The target was a hemerythrin-like domain-containing protein from Sulfuricurvum. Its binding site lay across helices that presented aromatic side chains among acidic and basic ones.

Target sequence: MSHLPEALKVGVDSIDQRHEEFYVLYDTLKNATDSEFLEAFDAVVLHTQGHFAEEEADMDSVVYPNKAEHKQEHQKAFDEMNYFREKASSGKLMFAKAYVKDRLGDWFRTHLLNMDSDLARVITLSR

The starting binder was an antibody Fv: VH: QITLKESGPTLVKPTQTLTLTCTFSGFSLSLTLIRDSWIRQPPGKALEWLASILGDDKKKYNPSLKSRLTVTKDTSKNQVVLTMTNMDPVDTATYYCARTNGYGRGYWGQGTLVTVSS VL: DIQMTQSPSSLSTSVGDRVTITCRASQDIYKFLAWYQQKPGKAPKLLIYDASRLYSGVASRFSGSGSGTDFTFTISSLQPEDVATYFCQQNIDMDWTFGQGTKLEIK

All structures and outcomes here were computed rather than measured, so every effect on binding is a prediction. Binder residues are marked HC (heavy chain) or LC (light chain), unmarked residues belong to the target, and numbering is sequential along each chain.

In the starting model, LC Tyr30 and LC Phe32 of CDR-L1 rested against Glu80 and Phe84, while HC Tyr103 of CDR-H3 lay against Trp107 and its neighbors. Each step modified the best design so far, called the template.

Step 1 introduced HC Tyr103→Phe, which was judged a loss for predicted binding. The tyrosine had contacted Glu73, Trp107, Thr110, Asn114 and Met115 and hydrogen-bonded to His111. Removing its hydroxyl may have cost that bond, although the variant could not be placed reliably. The template was unchanged.

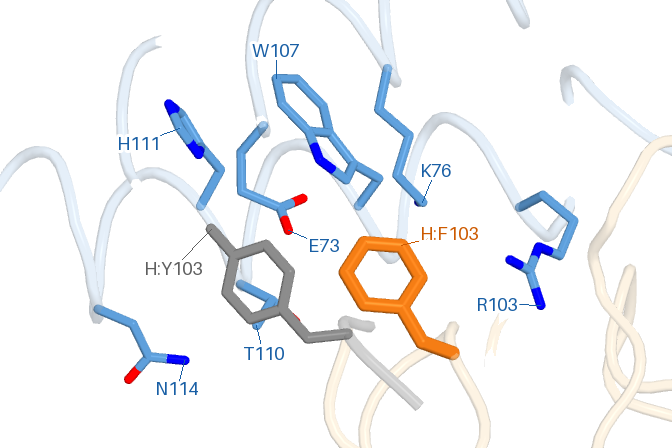
HC Tyr103→Phe is laid onto the earlier pose near Trp107, Thr110 and His111, with the old side chain gray, the new one orange and target residues blue. Only one of the repeated predictions is pictured each time, with dashes for its possible hydrogen bonds; the description keeps to bonds found in a majority of the models.

Following HC Leu33→Val/HC Tyr103→Phe in step 2, the complex showed improved binding in the model. HC Leu33, in CDR-H1, had leaned on Leu113, whereas the shorter valine found no consistent partner. The phenylalanine retained Glu73, Trp107 and Thr110. Comparison with step 1 showed that valine helped in the presence of this phenylalanine, though the contacts did not reveal why. Both mutations entered the template.

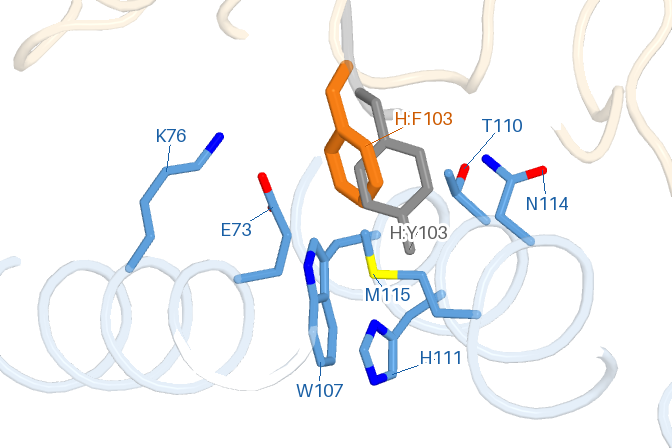
HC Tyr103→Phe is shown with Glu73, Trp107, Thr110 and His111.

Carrying LC Met94→Lys in step 3, the antibody was predicted to be a far stronger binder than the template. In CDR-L3, methionine had grazed Asp106, and lysine now grazed Asp102. Elsewhere, HC Thr32 settled against Thr110 and LC Asp28 against Tyr83. A positive charge plausibly suited the two target aspartates, although so light a contact hardly explained the size of the gain. The lysine was carried forward.

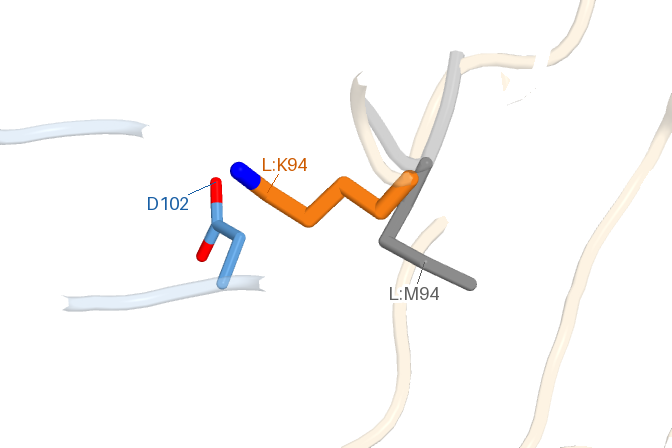
LC Met94→Lys is shown near Asp102, with the old binder laid onto the new pose.

The LC Tyr30→Arg/LC Phe32→Trp mutant of step 4 looked like a large setback for predicted binding and was discarded. Both original rings had packed against Glu80 and Phe84, with the tyrosine also reaching Tyr83 and the phenylalanine Arg103. No dependable pose emerged for the variant. Losing one ring or enlarging the other could have spoiled the fit, but the two effects were not separated.

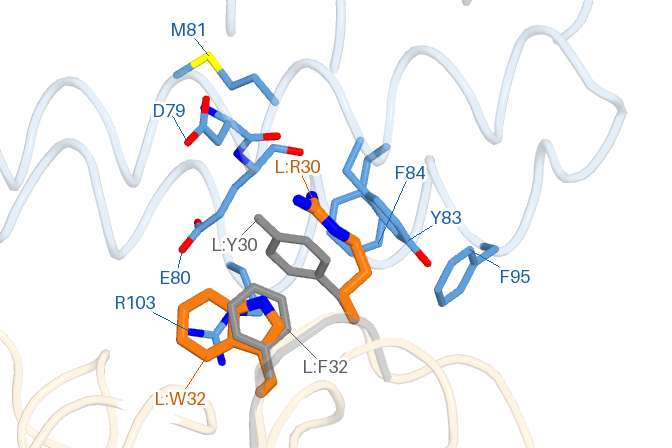
LC Tyr30→Arg/LC Phe32→Trp is laid onto the earlier pose near Glu80, Tyr83, Phe84 and Arg103.

As a result of LC Tyr30→Phe in step 5, computed affinity decreased. The ring still met Glu80, Tyr83 and Phe84, although HC Phe103 lost contact with Thr110. The hydroxyl may have suited this partly polar surface, but no specific hydrogen bond accounted for the preference. The template kept its tyrosine.

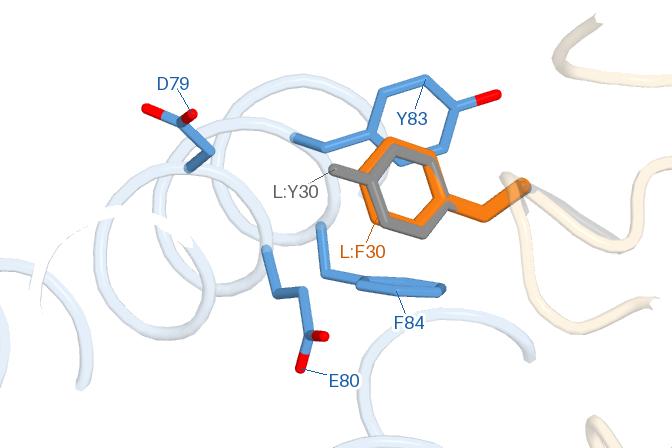
LC Tyr30→Phe is shown with Glu80, Tyr83 and Phe84.

In the HC Gly102→Lys/LC Tyr30→Phe variant of step 6, modeled binding was far weaker than in the template. The CDR-H3 glycine had brushed Thr110, and lysine made only glancing contact with Thr110 and Asn114. The LC ring kept its partners, and HC Phe103 again left Thr110. The greater loss than in step 5 suggested that lysine added a penalty, perhaps by restricting the loop. Neither mutation was kept.

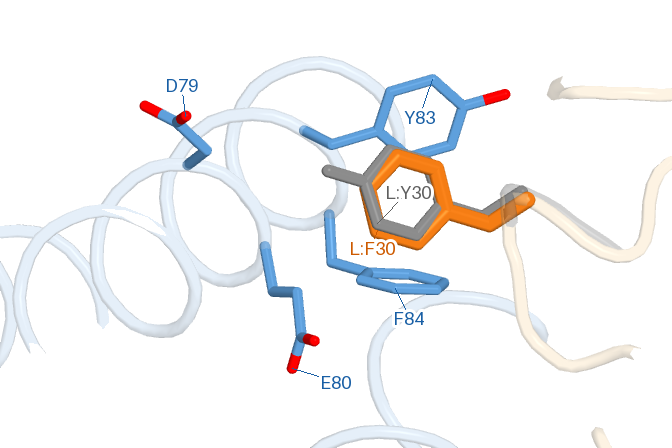
LC Tyr30→Phe is shown beside Asp79, Glu80, Tyr83 and Phe84.

Step 7 combined HC Gly102→Asp/LC Lys94→Met, which amounted to a large loss for predicted binding. The glycine had lightly touched Thr110 and the lysine Asp102; in a shifted pose, both replacements merely skimmed the target's Asp102. HC Phe103 exchanged Thr110 and Asn114 for Arg103, and HC Thr32 lost Thr110. Adding an acid while removing a base near a target aspartate was probably unfavorable, though each mutation's share was unknown. The template stood.

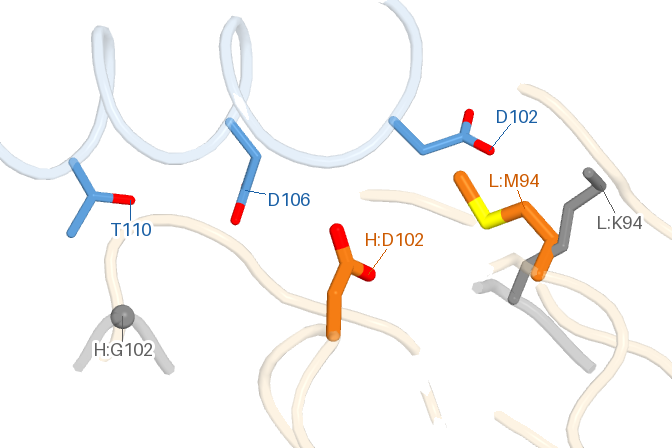
HC Gly102→Asp/LC Lys94→Met is shown with the target's Asp102, Asp106 and Thr110.

Following LC Asp93→Ile in step 8, the complex showed greatly impaired binding in the calculation. This CDR-L3 aspartate had made only marginal contact with Asp102, and the variant's placement was too uncertain to supply an explanation. The mutation was set aside.

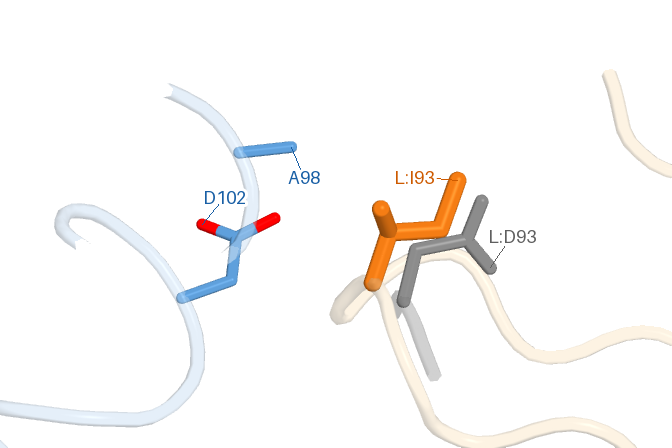
LC Asp93→Ile is shown with Ala98 and Asp102.

Carrying HC Gly102→Arg in step 9, the antibody was expected to bind more weakly than the template. Where glycine had brushed Thr110, arginine lay against Asn114, and HC Phe103 lost Thr110. Every variant replacing this glycine had fared worse, whatever the charge, suggesting that the loop needed its smallness or flexibility. Glycine stayed.

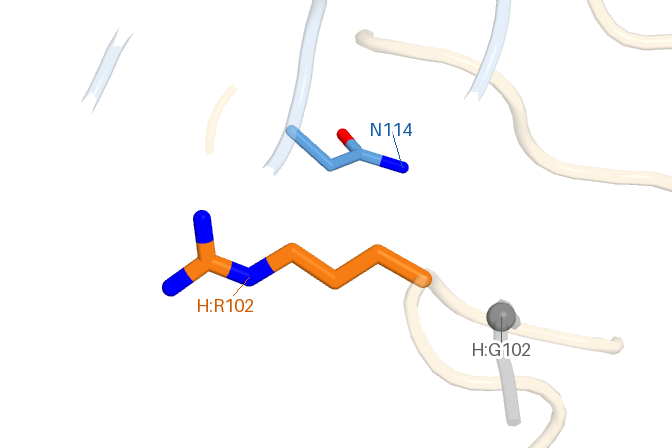
HC Gly102→Arg is shown near Asn114, with the old binder laid onto the new pose.

The LC Arg53→Asn/LC Ile92→Phe mutant of step 10 looked like an improvement in predicted binding. In CDR-L2, arginine had pressed against the similarly charged Lys76, which the neutral asparagine scarcely touched. In CDR-L3, isoleucine had contacted Phe84 and Phe95, and phenylalanine added Ala98 and Tyr99. Meanwhile, HC Phe103 moved from Thr110 and Asn114 to Arg103, Asp106 and Trp107, and HC Thr32 left Thr110. Reduced repulsion, fuller hydrophobic packing or both could have been responsible. The pair joined the template.

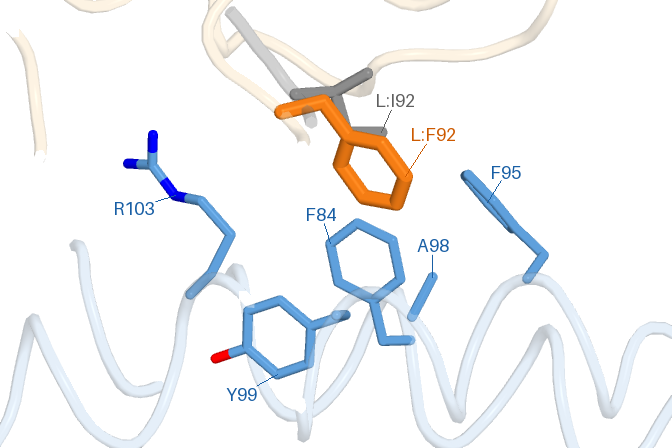
LC Ile92→Phe is shown with Phe84, Phe95, Ala98 and Tyr99.

When LC Tyr30→Phe was applied to this template in step 11, computed affinity decreased. Contacts with Glu80, Tyr83 and Phe84 were preserved and so offered no explanation, but the preference for tyrosine now held in two backgrounds. It was retained.

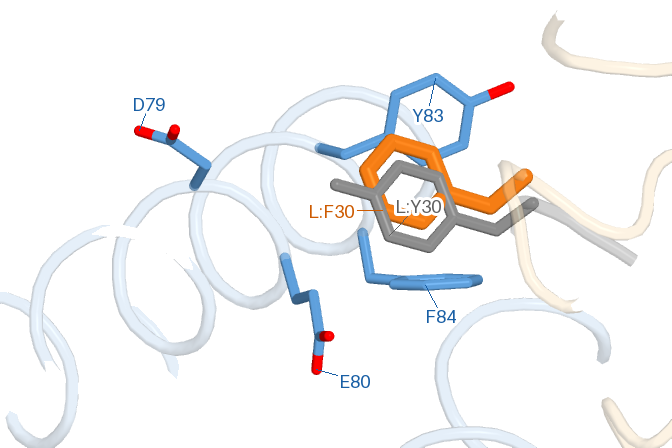
LC Tyr30→Phe is shown against Glu80, Tyr83 and Phe84.

In the LC Asp93→Ile variant of step 12, modeled binding was stronger than in the template. Aspartate had grazed Asp102, whereas isoleucine lightly touched both Ala98 and Asp102, and the backbone of LC Lys94 gained a hydrogen bond to Asp102. The same mutation had been strongly unfavorable in step 8, before LC Asn53 and LC Phe92 were present. Perhaps the adjacent phenylalanine seated the loop so that shedding a negative charge near Asp102 became useful. The isoleucine was adopted.

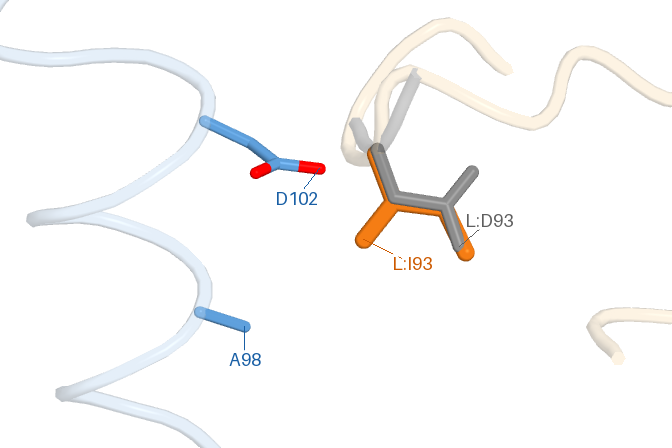
LC Asp93→Ile is shown beside Ala98 and Asp102.

Step 13 introduced LC Phe32→Arg, which was judged a large loss for predicted binding. The ring had nestled among Glu80, Phe84, Tyr99 and Arg103. Arginine formed a salt bridge with Glu80 and a hydrogen bond to the Lys76 backbone, but gave up the aromatic partners and brought its charge against Arg103. The pose shifted, rearranging HC contacts around Arg109, Thr110 and Asn114. The new polar bonds apparently could not offset lost packing and added repulsion, and the mutation was dropped.

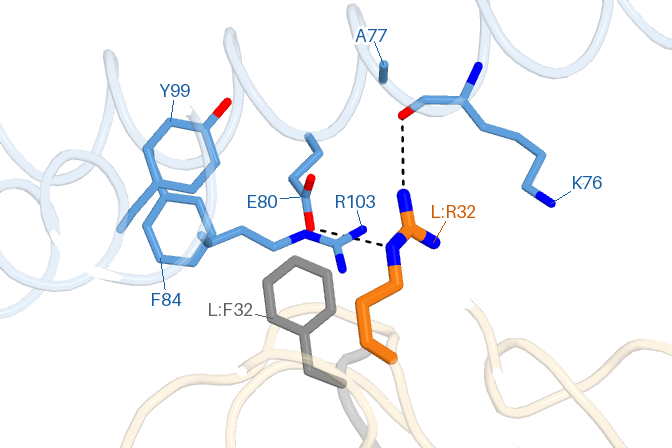
LC Phe32→Arg is shown with Lys76, Glu80, Phe84, Tyr99 and Arg103.

Following LC Asn91→Phe in step 14, the complex showed impaired binding in the model. This CDR-L3 asparagine had hydrogen-bonded to Arg103 through both backbone and side chain. Phenylalanine kept the backbone bond, but its ring could offer only packing. LC Phe92 gained contact with Arg103, while LC Asp50 lost its salt bridge to that residue and LC Phe32 lost Tyr99. The bulky ring probably disrupted the polar network around Arg103, and it was not adopted.

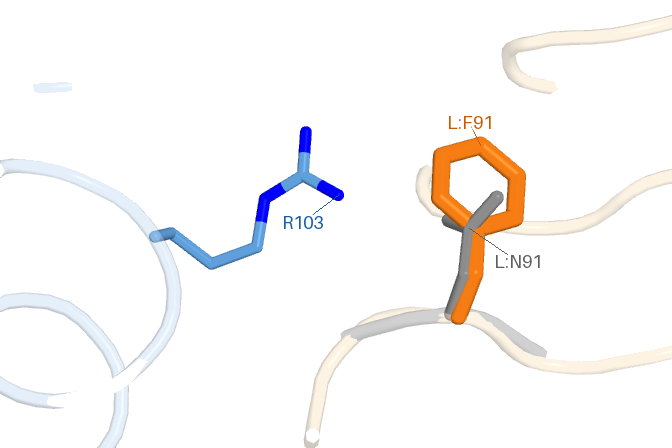
LC Asn91→Phe is shown with Arg103.

The best design was that of step 12, which carried HC Leu33→Val/HC Tyr103→Phe and LC Arg53→Asn/LC Ile92→Phe/LC Asp93→Ile/LC Met94→Lys. It was predicted to bind far better than the starting antibody, with a confidently modeled interface.

Final sequences: VH: QITLKESGPTLVKPTQTLTLTCTFSGFSLSLTVIRDSWIRQPPGKALEWLASILGDDKKKYNPSLKSRLTVTKDTSKNQVVLTMTNMDPVDTATYYCARTNGFGRGYWGQGTLVTVSS VL: DIQMTQSPSSLSTSVGDRVTITCRASQDIYKFLAWYQQKPGKAPKLLIYDASNLYSGVASRFSGSGSGTDFTFTISSLQPEDVATYFCQQNFIKDWTFGQGTKLEIK

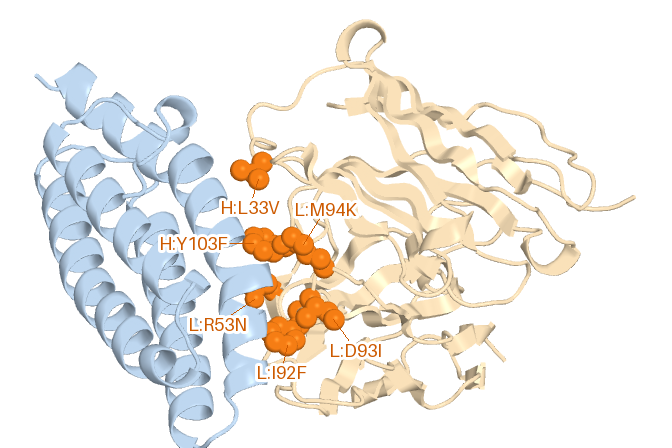
The whole final complex is shown with the target pale blue, the binder pale orange and side chains that differ from the start as orange spheres.

For this target, the predictions favored aromatic side chains over the patch formed by Tyr83, Phe84, Phe95 and Tyr99: LC Tyr30 with its hydroxyl, LC Phe32, and LC Phe92, the last tested only together with a neutral LC Asn53 near Lys76. They also favored polar partners for the surrounding charges. In the final model, LC Asp50 paired with Lys76 and Arg103, LC Asn91 hydrogen-bonded to Arg103, and LC Lys94 hydrogen-bonded to Asp102 and formed a salt bridge with Asp106. HC Phe103 covered Arg103, Asp106 and Trp107, HC Val33 met Arg109 and Thr110, and HC Ser30 and HC Thr32 hydrogen-bonded to Asn114.

The predictions disfavored charged replacements for HC Gly102, arginine in place of LC Phe32, and a bulky ring in place of LC Asn91. Some preferences depended on context: HC Phe103 was accepted only alongside HC Val33, and LC Ile93 only once LC Asn53 and LC Phe92 were in place.